Editing a minibinder against Clostridioides difficile ribonuclease H

The target, ribonuclease H: MNLIFNKSIKVKELNEKQEVVFYVDSFFDHMTKNIGYGLLLVINNRVIIKDLGLACMHSVNFSKNILGEIMGVIKATNIAFVNSYKEITIIHNSLGIEKWITNEWSIKDQVVMEYKKIIKNRTQYMKINFKIINTNANAYRKKRYGDGHLKLIYEFRSLAKFASKTIRI

The starting binder: MKDFFERADKLMPKFPSRKKSATDDQKQEFVRTIDVLITSYFFNKDSPDKLPEFMRAFLEKLE

Predicted complex (target, then binder):
């Protein structure tokens, strides 16, 4: 079962000066062994897209939680591409999401090598800024998005968890 | 399954909206196509014989 959420929400065309922000999160469910991800597109403090999906089913490796964030980041760049966004910001939870791209961390995993290859390809179409969620995530979200969006951001973290619990048919 | 990422990258230049107006449906279909290709890579890596039927059918339409 693919959960398609808010398909009718139109993605607005932007000029290059508007801030385009994606929030990406993932969740590994110990019972299903699925890794889900959630994605939120915010422009001018308004939620434009809410999305979720499965990154992996029946994972035998718990350390693969990063896989959900990788899938979410890739999907964010796909959305940005079709909408011709020239500059985006991706808010994420894992140091590796950026450090593998910048070569600050060495790459030993094939999935991470493919992630880097894909993201490098996307940079020919857009500028990508990575920003990690700090340890005081609620304060950061309030400062950036205001109190009204904090509830929605927590809802998308819950969507990653929901996706990971879904048994596919 | 080895070339799913390469297939996705080959589709990027073919998307007509880079210089032209695309409908919301065309944008959603392109994003879905790329999602299926990338997700199929992960499903094949961890469960190579368990690619979900909707993904298999969708990939066949791309050919």

Every structure here is a model, and every verdict on binding is a prediction drawn from it, not a measurement.

1. Problem: Binder P16, in helix 1, makes no steady contact with the target. What does P16→H do to the starting design? Solution: The variant outperforms it in silico and becomes the running best. H16 lies against target F81 and Y125, and binder K19 gains a hydrogen bond to the backbone of target F81, though binder K27 loses one to target N83. Histidine probably helps by offering a ring to an aromatic patch, and removing proline may also steady the helix.

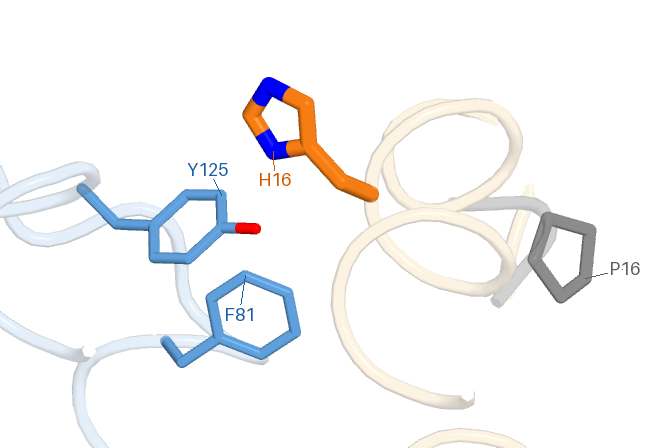
P16→H near target F81 and Y125, with the old binder laid onto the new pose, the old side chain gray, the new one orange and target residues blue. These views use one predicted model apiece and draw its polar contacts as dashes; the text goes by what most predictions agree on, which may be fewer bonds.

2. Problem: Binder I34, in helix 2, rests against target N78. Does the shape of the side chain matter when I34→L swaps it for an isomer? Solution: Computed binding goes up, and L34 joins H16 in the running best. Leucine still touches N78, but the pose shifts, and binder D9 and D35 gain hydrogen bonds to target N121 and N78, respectively. Moving the branch away from the backbone may suit the helix and let it settle differently.

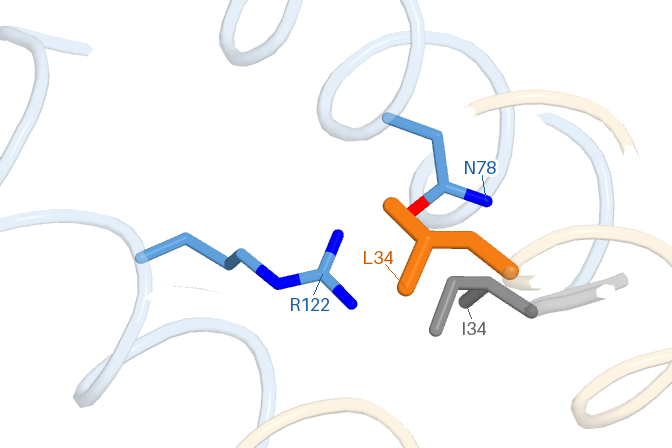
I34→L with target N78 and R122.

3. Problem: Binder K19, in helix 1, leans on target F81 and hydrogen bonds to its backbone and to target S84. How does K19→Y fare? Solution: It underperforms the running best in silico by a wide margin. The model cannot place the binder reliably, so there are no new contacts to read. A rigid, neutral ring is plausibly a poor substitute for a flexible chain that brings a charged amine to those oxygens.

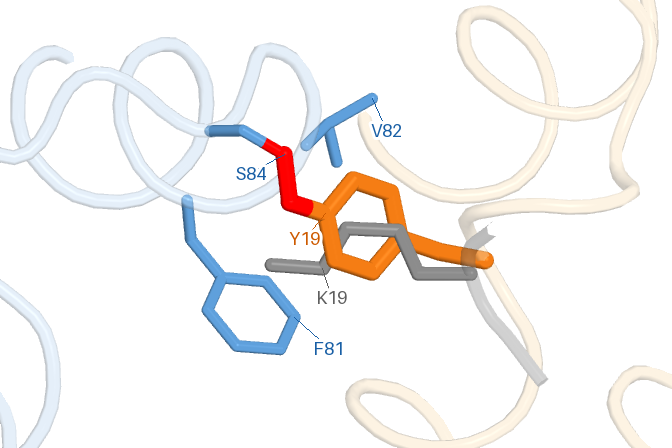
K19→Y with target F81, V82 and S84.

4. Problem: Binder T39, in helix 2, touches target M71. What follows when T39→V trades its hydroxyl for a methyl group? Solution: Computed binding goes down, so T39 stays. Valine keeps the M71 contact, and binder D35 gains a salt bridge to target K75, while binder D9 loses its hydrogen bond to target N121. The position may prefer some polarity, but these mixed changes do not settle the cause.

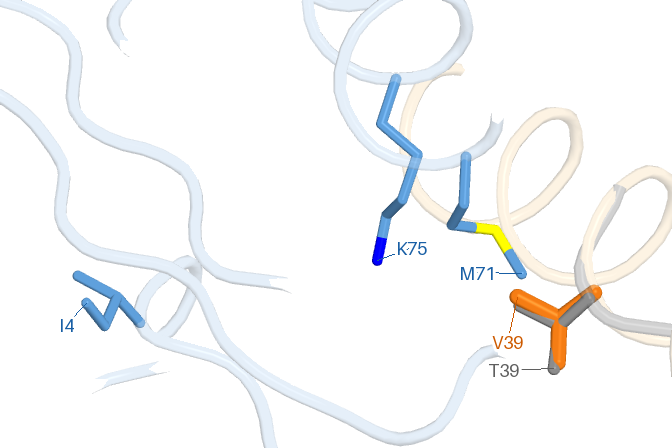
T39→V with target I4, M71 and K75.

5. Problem: Binder F42, in helix 2, sits among target A55, L67, I70 and M71. Can leucine do the same job in F42→L? Solution: Computed binding falls steeply, and F42 is retained. The pose shifts, and L42 meets target E114 in place of that nonpolar cluster. Binder D46 also loses a salt bridge to target K64. Leucine is hydrophobic too, but it seems to lack the reach and flat surface this site needs.

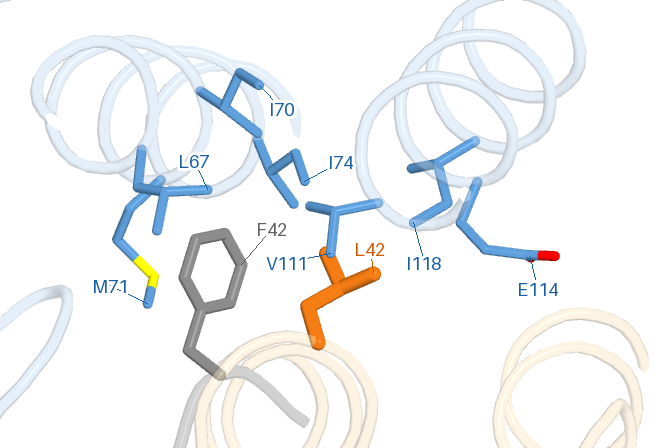
F42→L with target L67, I70, M71, I74, V111, E114 and I118.

6. Problem: Binder M12, in helix 1, nestles against target F81, R122 and Y125. With an arginine and aromatic rings as neighbors, what comes of M12→D? Solution: The variant badly underperforms in silico and is set aside. No dependable binding arrangement emerges. Aspartate could in principle pair with arginine, but it probably gives up methionine's nonpolar contact and puts a charge where shedding water is costly.

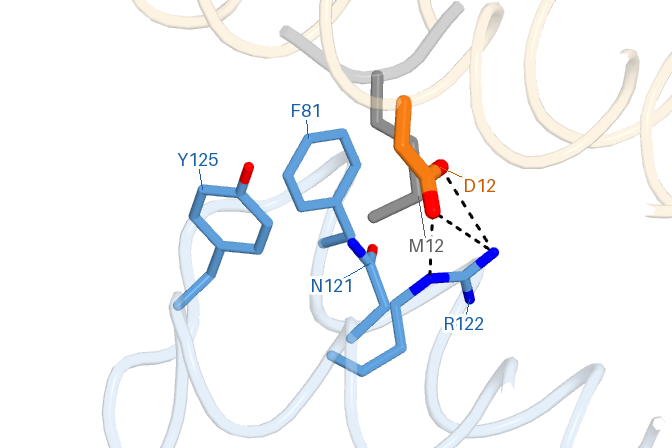
M12→D with target F81, N121, R122 and Y125.

7. Problem: Binder F5, early in helix 1, contacts target I74, E114 and I118. What is the effect of F5→L? Solution: Computed binding holds about level, and the running best keeps F5. Leucine no longer reaches I74 but still meets E114 and I118. This site apparently needs nonpolar bulk more than a ring, unlike binder position 42, where the same substitution is costly.

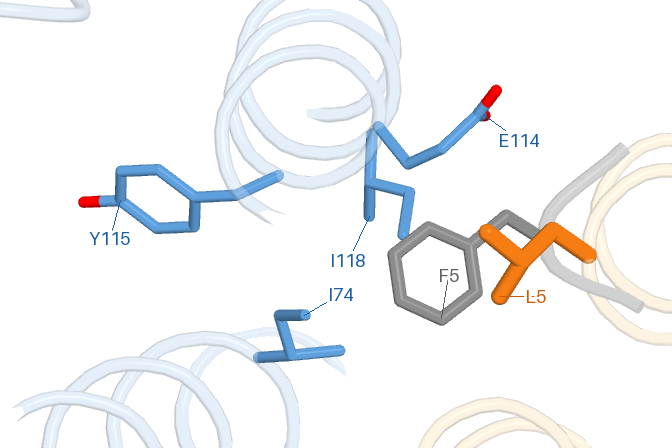
F5→L with target I74, E114, Y115 and I118.

8. Problem: In binder helix 2, F30 touches target F81, while D35 lies against target K75, hydrogen bonds to target N78 and sits near the like charge of target D51. How does F30→L/D35→E compare? Solution: Computed binding drops sharply, and neither edit is kept. The binder's placement becomes uncertain. Leucine may fit poorly, or the longer acid may upset the bond to N78, but the pair cannot tell us which edit is responsible.

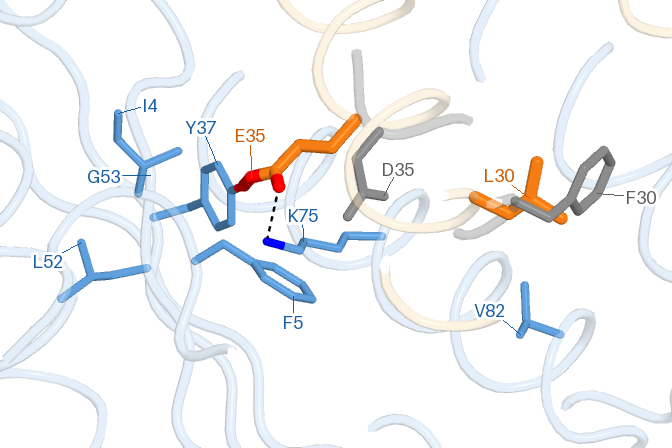
F30→L/D35→E with nearby target residues, including L52, G53, K75 and V82.

9. Problem: Binder F42 still occupies the site formed by target A55, L67, I70 and M71. What happens with the compact, branched side chain of F42→V? Solution: The variant falls far short of the running best in silico. The model finds no trustworthy docking, and the edit is dropped. Valine is smaller than leucine and less at home in a helix, which fits the inference that this site needs a large side chain.

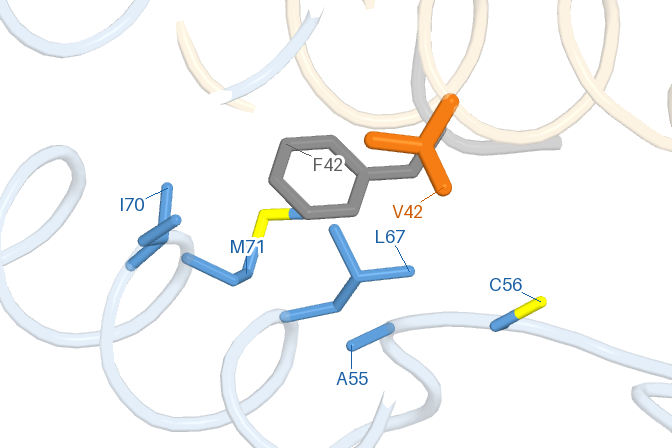
F42→V with target A55, C56, L67, I70 and M71.

10. Problem: Binder L34 meets target N78 from the middle of helix 2. What does L34→P bring? Solution: Computed binding plunges, so leucine stays. The complex cannot be modeled with any assurance. Proline lacks the backbone NH that a helix uses for hydrogen bonding, and it likely distorts the stretch carrying binder V31, D35 and I38.

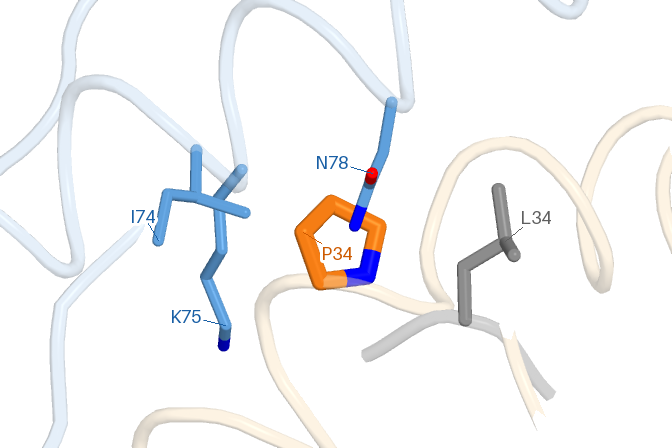
L34→P, laid onto the earlier design's pose, with target I74, K75 and N78.

11. Problem: Binder F42 contacts target A55, L67, I70 and M71, and binder K50, in a loop, touches target M57. Where does F42→Y/K50→N leave the design? Solution: It heavily underperforms in silico, and both edits are discarded. Y42 keeps L67 and M71 and picks up target V111, but leaves A55 and I70, while N50 has no lasting target contact. The added hydroxyl may be unwelcome in a nonpolar site, although losing the lysine could also account for the result.

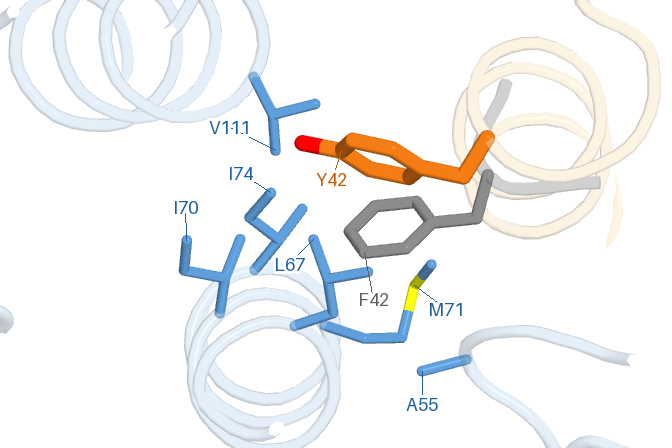
F42→Y with target A55, L67, I70, M71, I74 and V111.

12. Problem: Binder F15, in helix 1, covers target F81 and V82, and binder K45, in helix 2, hydrogen bonds to target Q110. What results from F15→V/K45→T? Solution: Computed binding goes down a long way, and the running best stands. V15 reaches only F81, T45 just grazes target V111, and binder Y41 loses contact with target E114. Both new side chains are shorter and branch next to the backbone, so lost reach or weaker helices could be at work, with neither edit singled out.

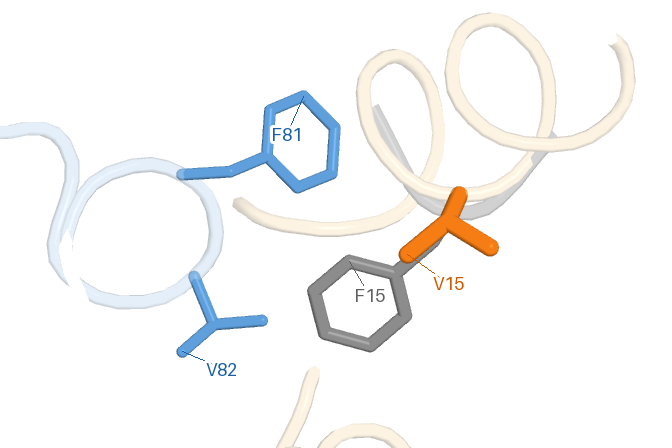
F15→V with target F81 and V82.

13. Problem: Binder K27, near the start of helix 2, brushes target V82. How does the design respond to the nonpolar replacement K27→I? Solution: The variant underperforms in silico, and lysine remains. I27 still touches V82, and binder F43 and P52 gain contact with target I169, so the contacts do not explain the decline. Lysine may simply suit this position better, being both soluble and comfortable in a helix.

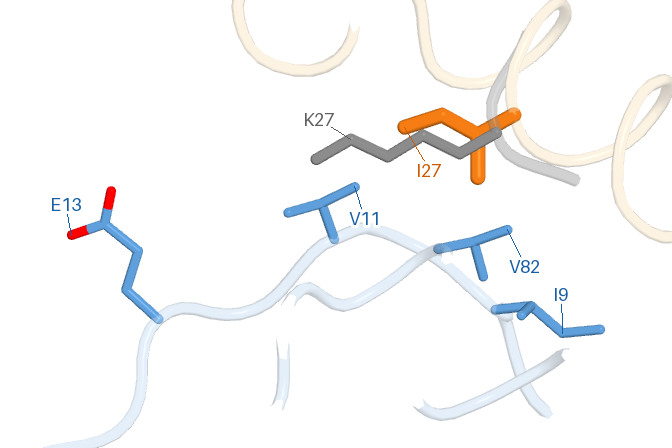
K27→I with target I9, V11, E13 and V82.

14. Problem: Binder L51 lies in a loop and has no consistent contact with the target. Does L51→K make a difference? Solution: Computed binding goes down markedly, and the edit is rejected. K51 does not engage the target either, and the new contacts elsewhere, binder K19 with target V82 and binder K27 with target V11, offer no explanation. Leucine may support the binder's own fold in a way that a charged residue cannot.

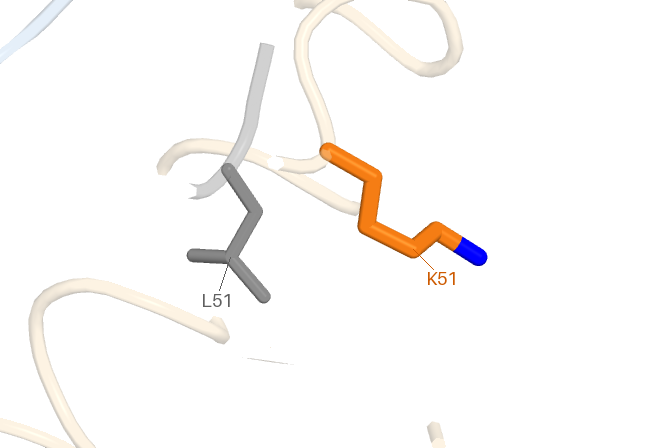
L51→K, with the old binder laid onto the new pose and no target residue close enough to draw.

15. Problem: Binder F5 lies against target I74, E114 and I118. What changes when F5→Y adds a hydroxyl to its ring? Solution: Computed binding declines, leaving F5 in place. Y5 retains only I118, and binder D46 loses its salt bridge to target K64. Since leucine is tolerated here and tyrosine is less so, the polar tip or its extra length is the likely difficulty.

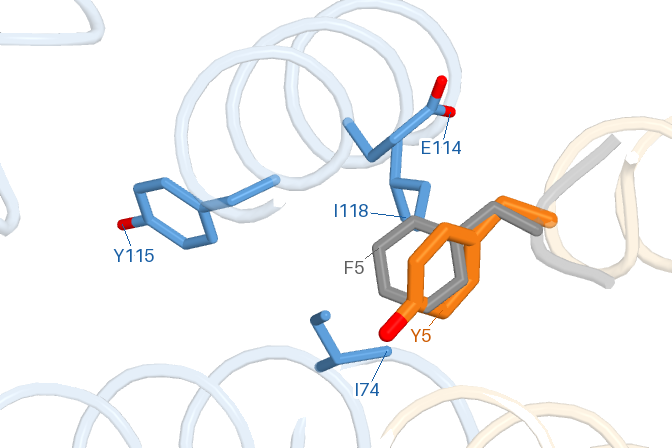
F5→Y with target I74, E114, Y115 and I118.

16. Problem: Binder L51, in its loop, still makes no steady target contact. How does the small, neutral side chain of L51→A perform? Solution: It underperforms the running best in silico, though less severely than lysine, and is not adopted. A51 also stays clear of the target, and a new contact between binder D24 and target K10 does not account for the loss. Both results would fit a structural role for leucine, with removing its bulk doing harm and adding a charge doing more.

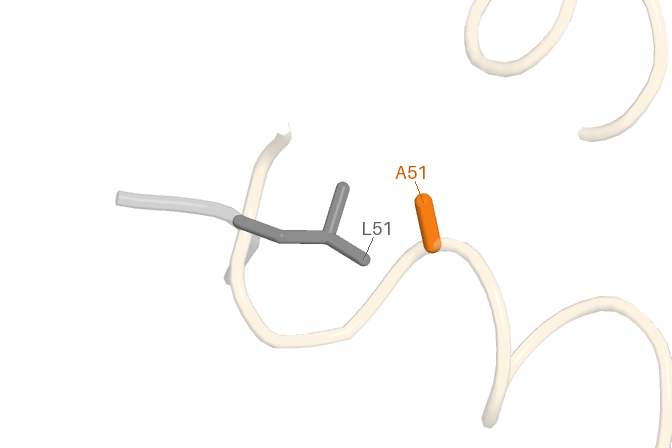
L51→A, with the old binder laid onto the new pose and no target residue near enough to show.

17. Problem: Binder F30, in helix 2, rests on target F81, while E63, the binder's last residue, has no regular target contact. What does F30→M/E63→D do? Solution: The variant outperforms the running best in silico and takes its place, carrying both edits forward. M30 lies against target V82, and D63 stays off the interface. Binder V31 gains contact with target I79 and binder T39 hydrogen bonds to target K75, although the salt bridge from binder D46 to target K64 disappears. Flexible methionine may let helix 2 seat more snugly, but neither edit is tested alone, so the credit belongs to the pair.

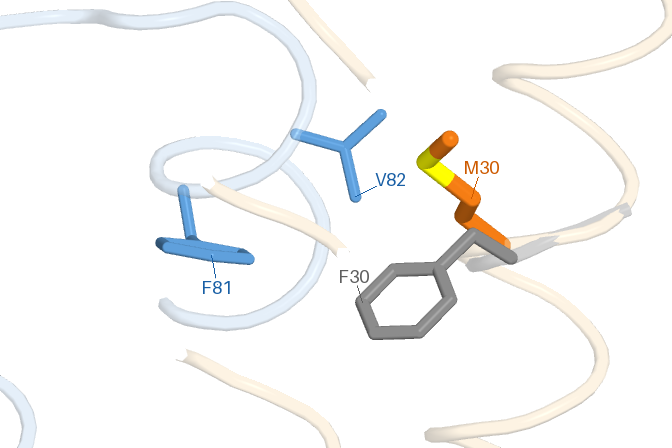
F30→M with target F81 and V82.

18. Problem: In the updated running best, binder K19 touches target V82 and hydrogen bonds to target S84 and the backbone of target F81. How does K19→Y fare in this setting? Solution: Once more, computed binding goes down steeply, and lysine is kept. The model again fails to settle on a credible complex. Seeing this in both backgrounds suggests that tyrosine itself is poorly matched to the position.

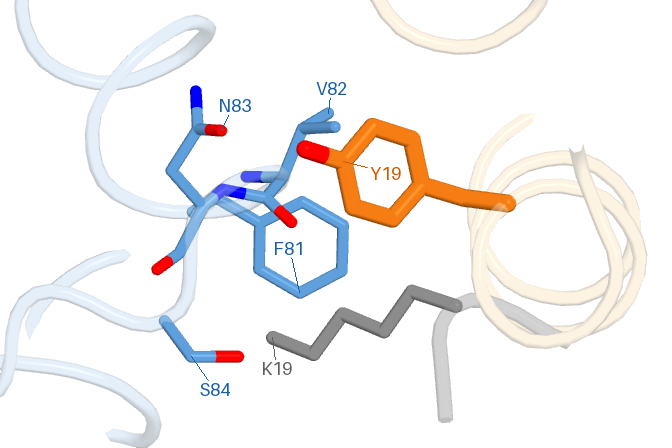
K19→Y, laid onto the earlier design's pose, with target F81, V82, N83 and S84.

19. Problem: Binder K19 retains those links to target F81, V82 and S84. Can a flexible, neutral hydrogen bond donor stand in for it in K19→Q? Solution: The variant greatly underperforms in silico and is not carried forward. Q19 hydrogen bonds to S84 and to the backbones of F81 and V82, yet the pose shifts, and binder F5, D9 and T39 lose their packing against target I74, N121 and M71, respectively. Hydrogen bonds alone appear insufficient. Taken with the tyrosine variants, this suggests that lysine's reach, its charge or both matter.

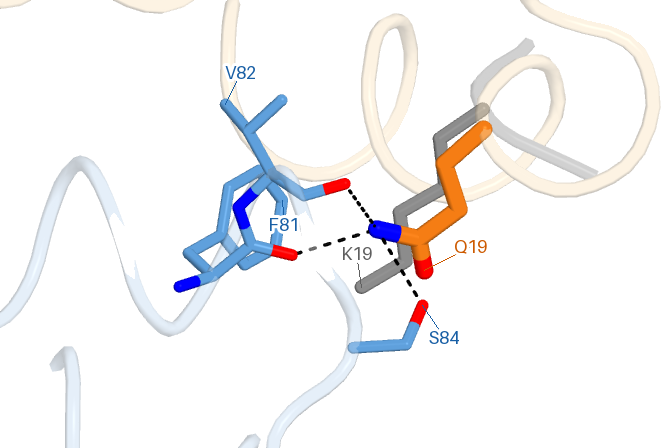
K19→Q with target F81, V82 and S84.

The best design overall is variant 17, which carries P16→H/F30→M/I34→L/E63→D. It far outperforms the starting binder in silico, and its interface is modeled with confidence.

Its sequence: MKDFFERADKLMPKFHSRKKSATDDQKQEMVRTLDVLITSYFFNKDSPDKLPEFMRAFLEKLD

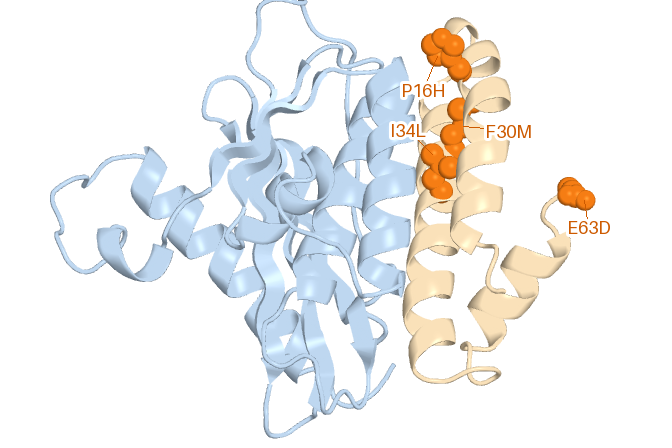
The whole final complex, with the target pale blue, the binder pale orange and the side chains that differ from the start as orange spheres.

What does this target want from a binder? The predictions favor two helices that cover its nonpolar patches, with polar contacts alongside. On binder helix 1, they favor phenylalanine or leucine at position 5 against target I118, and M12, F15 and H16 gathered around target F81, with M12 and H16 also reaching target Y125. Binder position 19 is best served by lysine, bonding to target S84 and the F81 backbone.

On binder helix 2, the predictions favor phenylalanine at position 42 against target L67, I70 and M71, leucine at 34 beside target N78, and threonine over valine at 39 near target K75. Binder D35 adds a hydrogen bond to target N78, and V31 and I38 extend the nonpolar face. Methionine at binder position 30, against target V82, is supported only together with D63.

The predictions argue against smaller side chains at binder position 42, aspartate at 12, tyrosine at 5, tyrosine or glutamine at 19, isoleucine at 27 and proline within helix 2. They also favor leaving binder L51 alone, since a residue can matter to computed binding without steadily touching the target.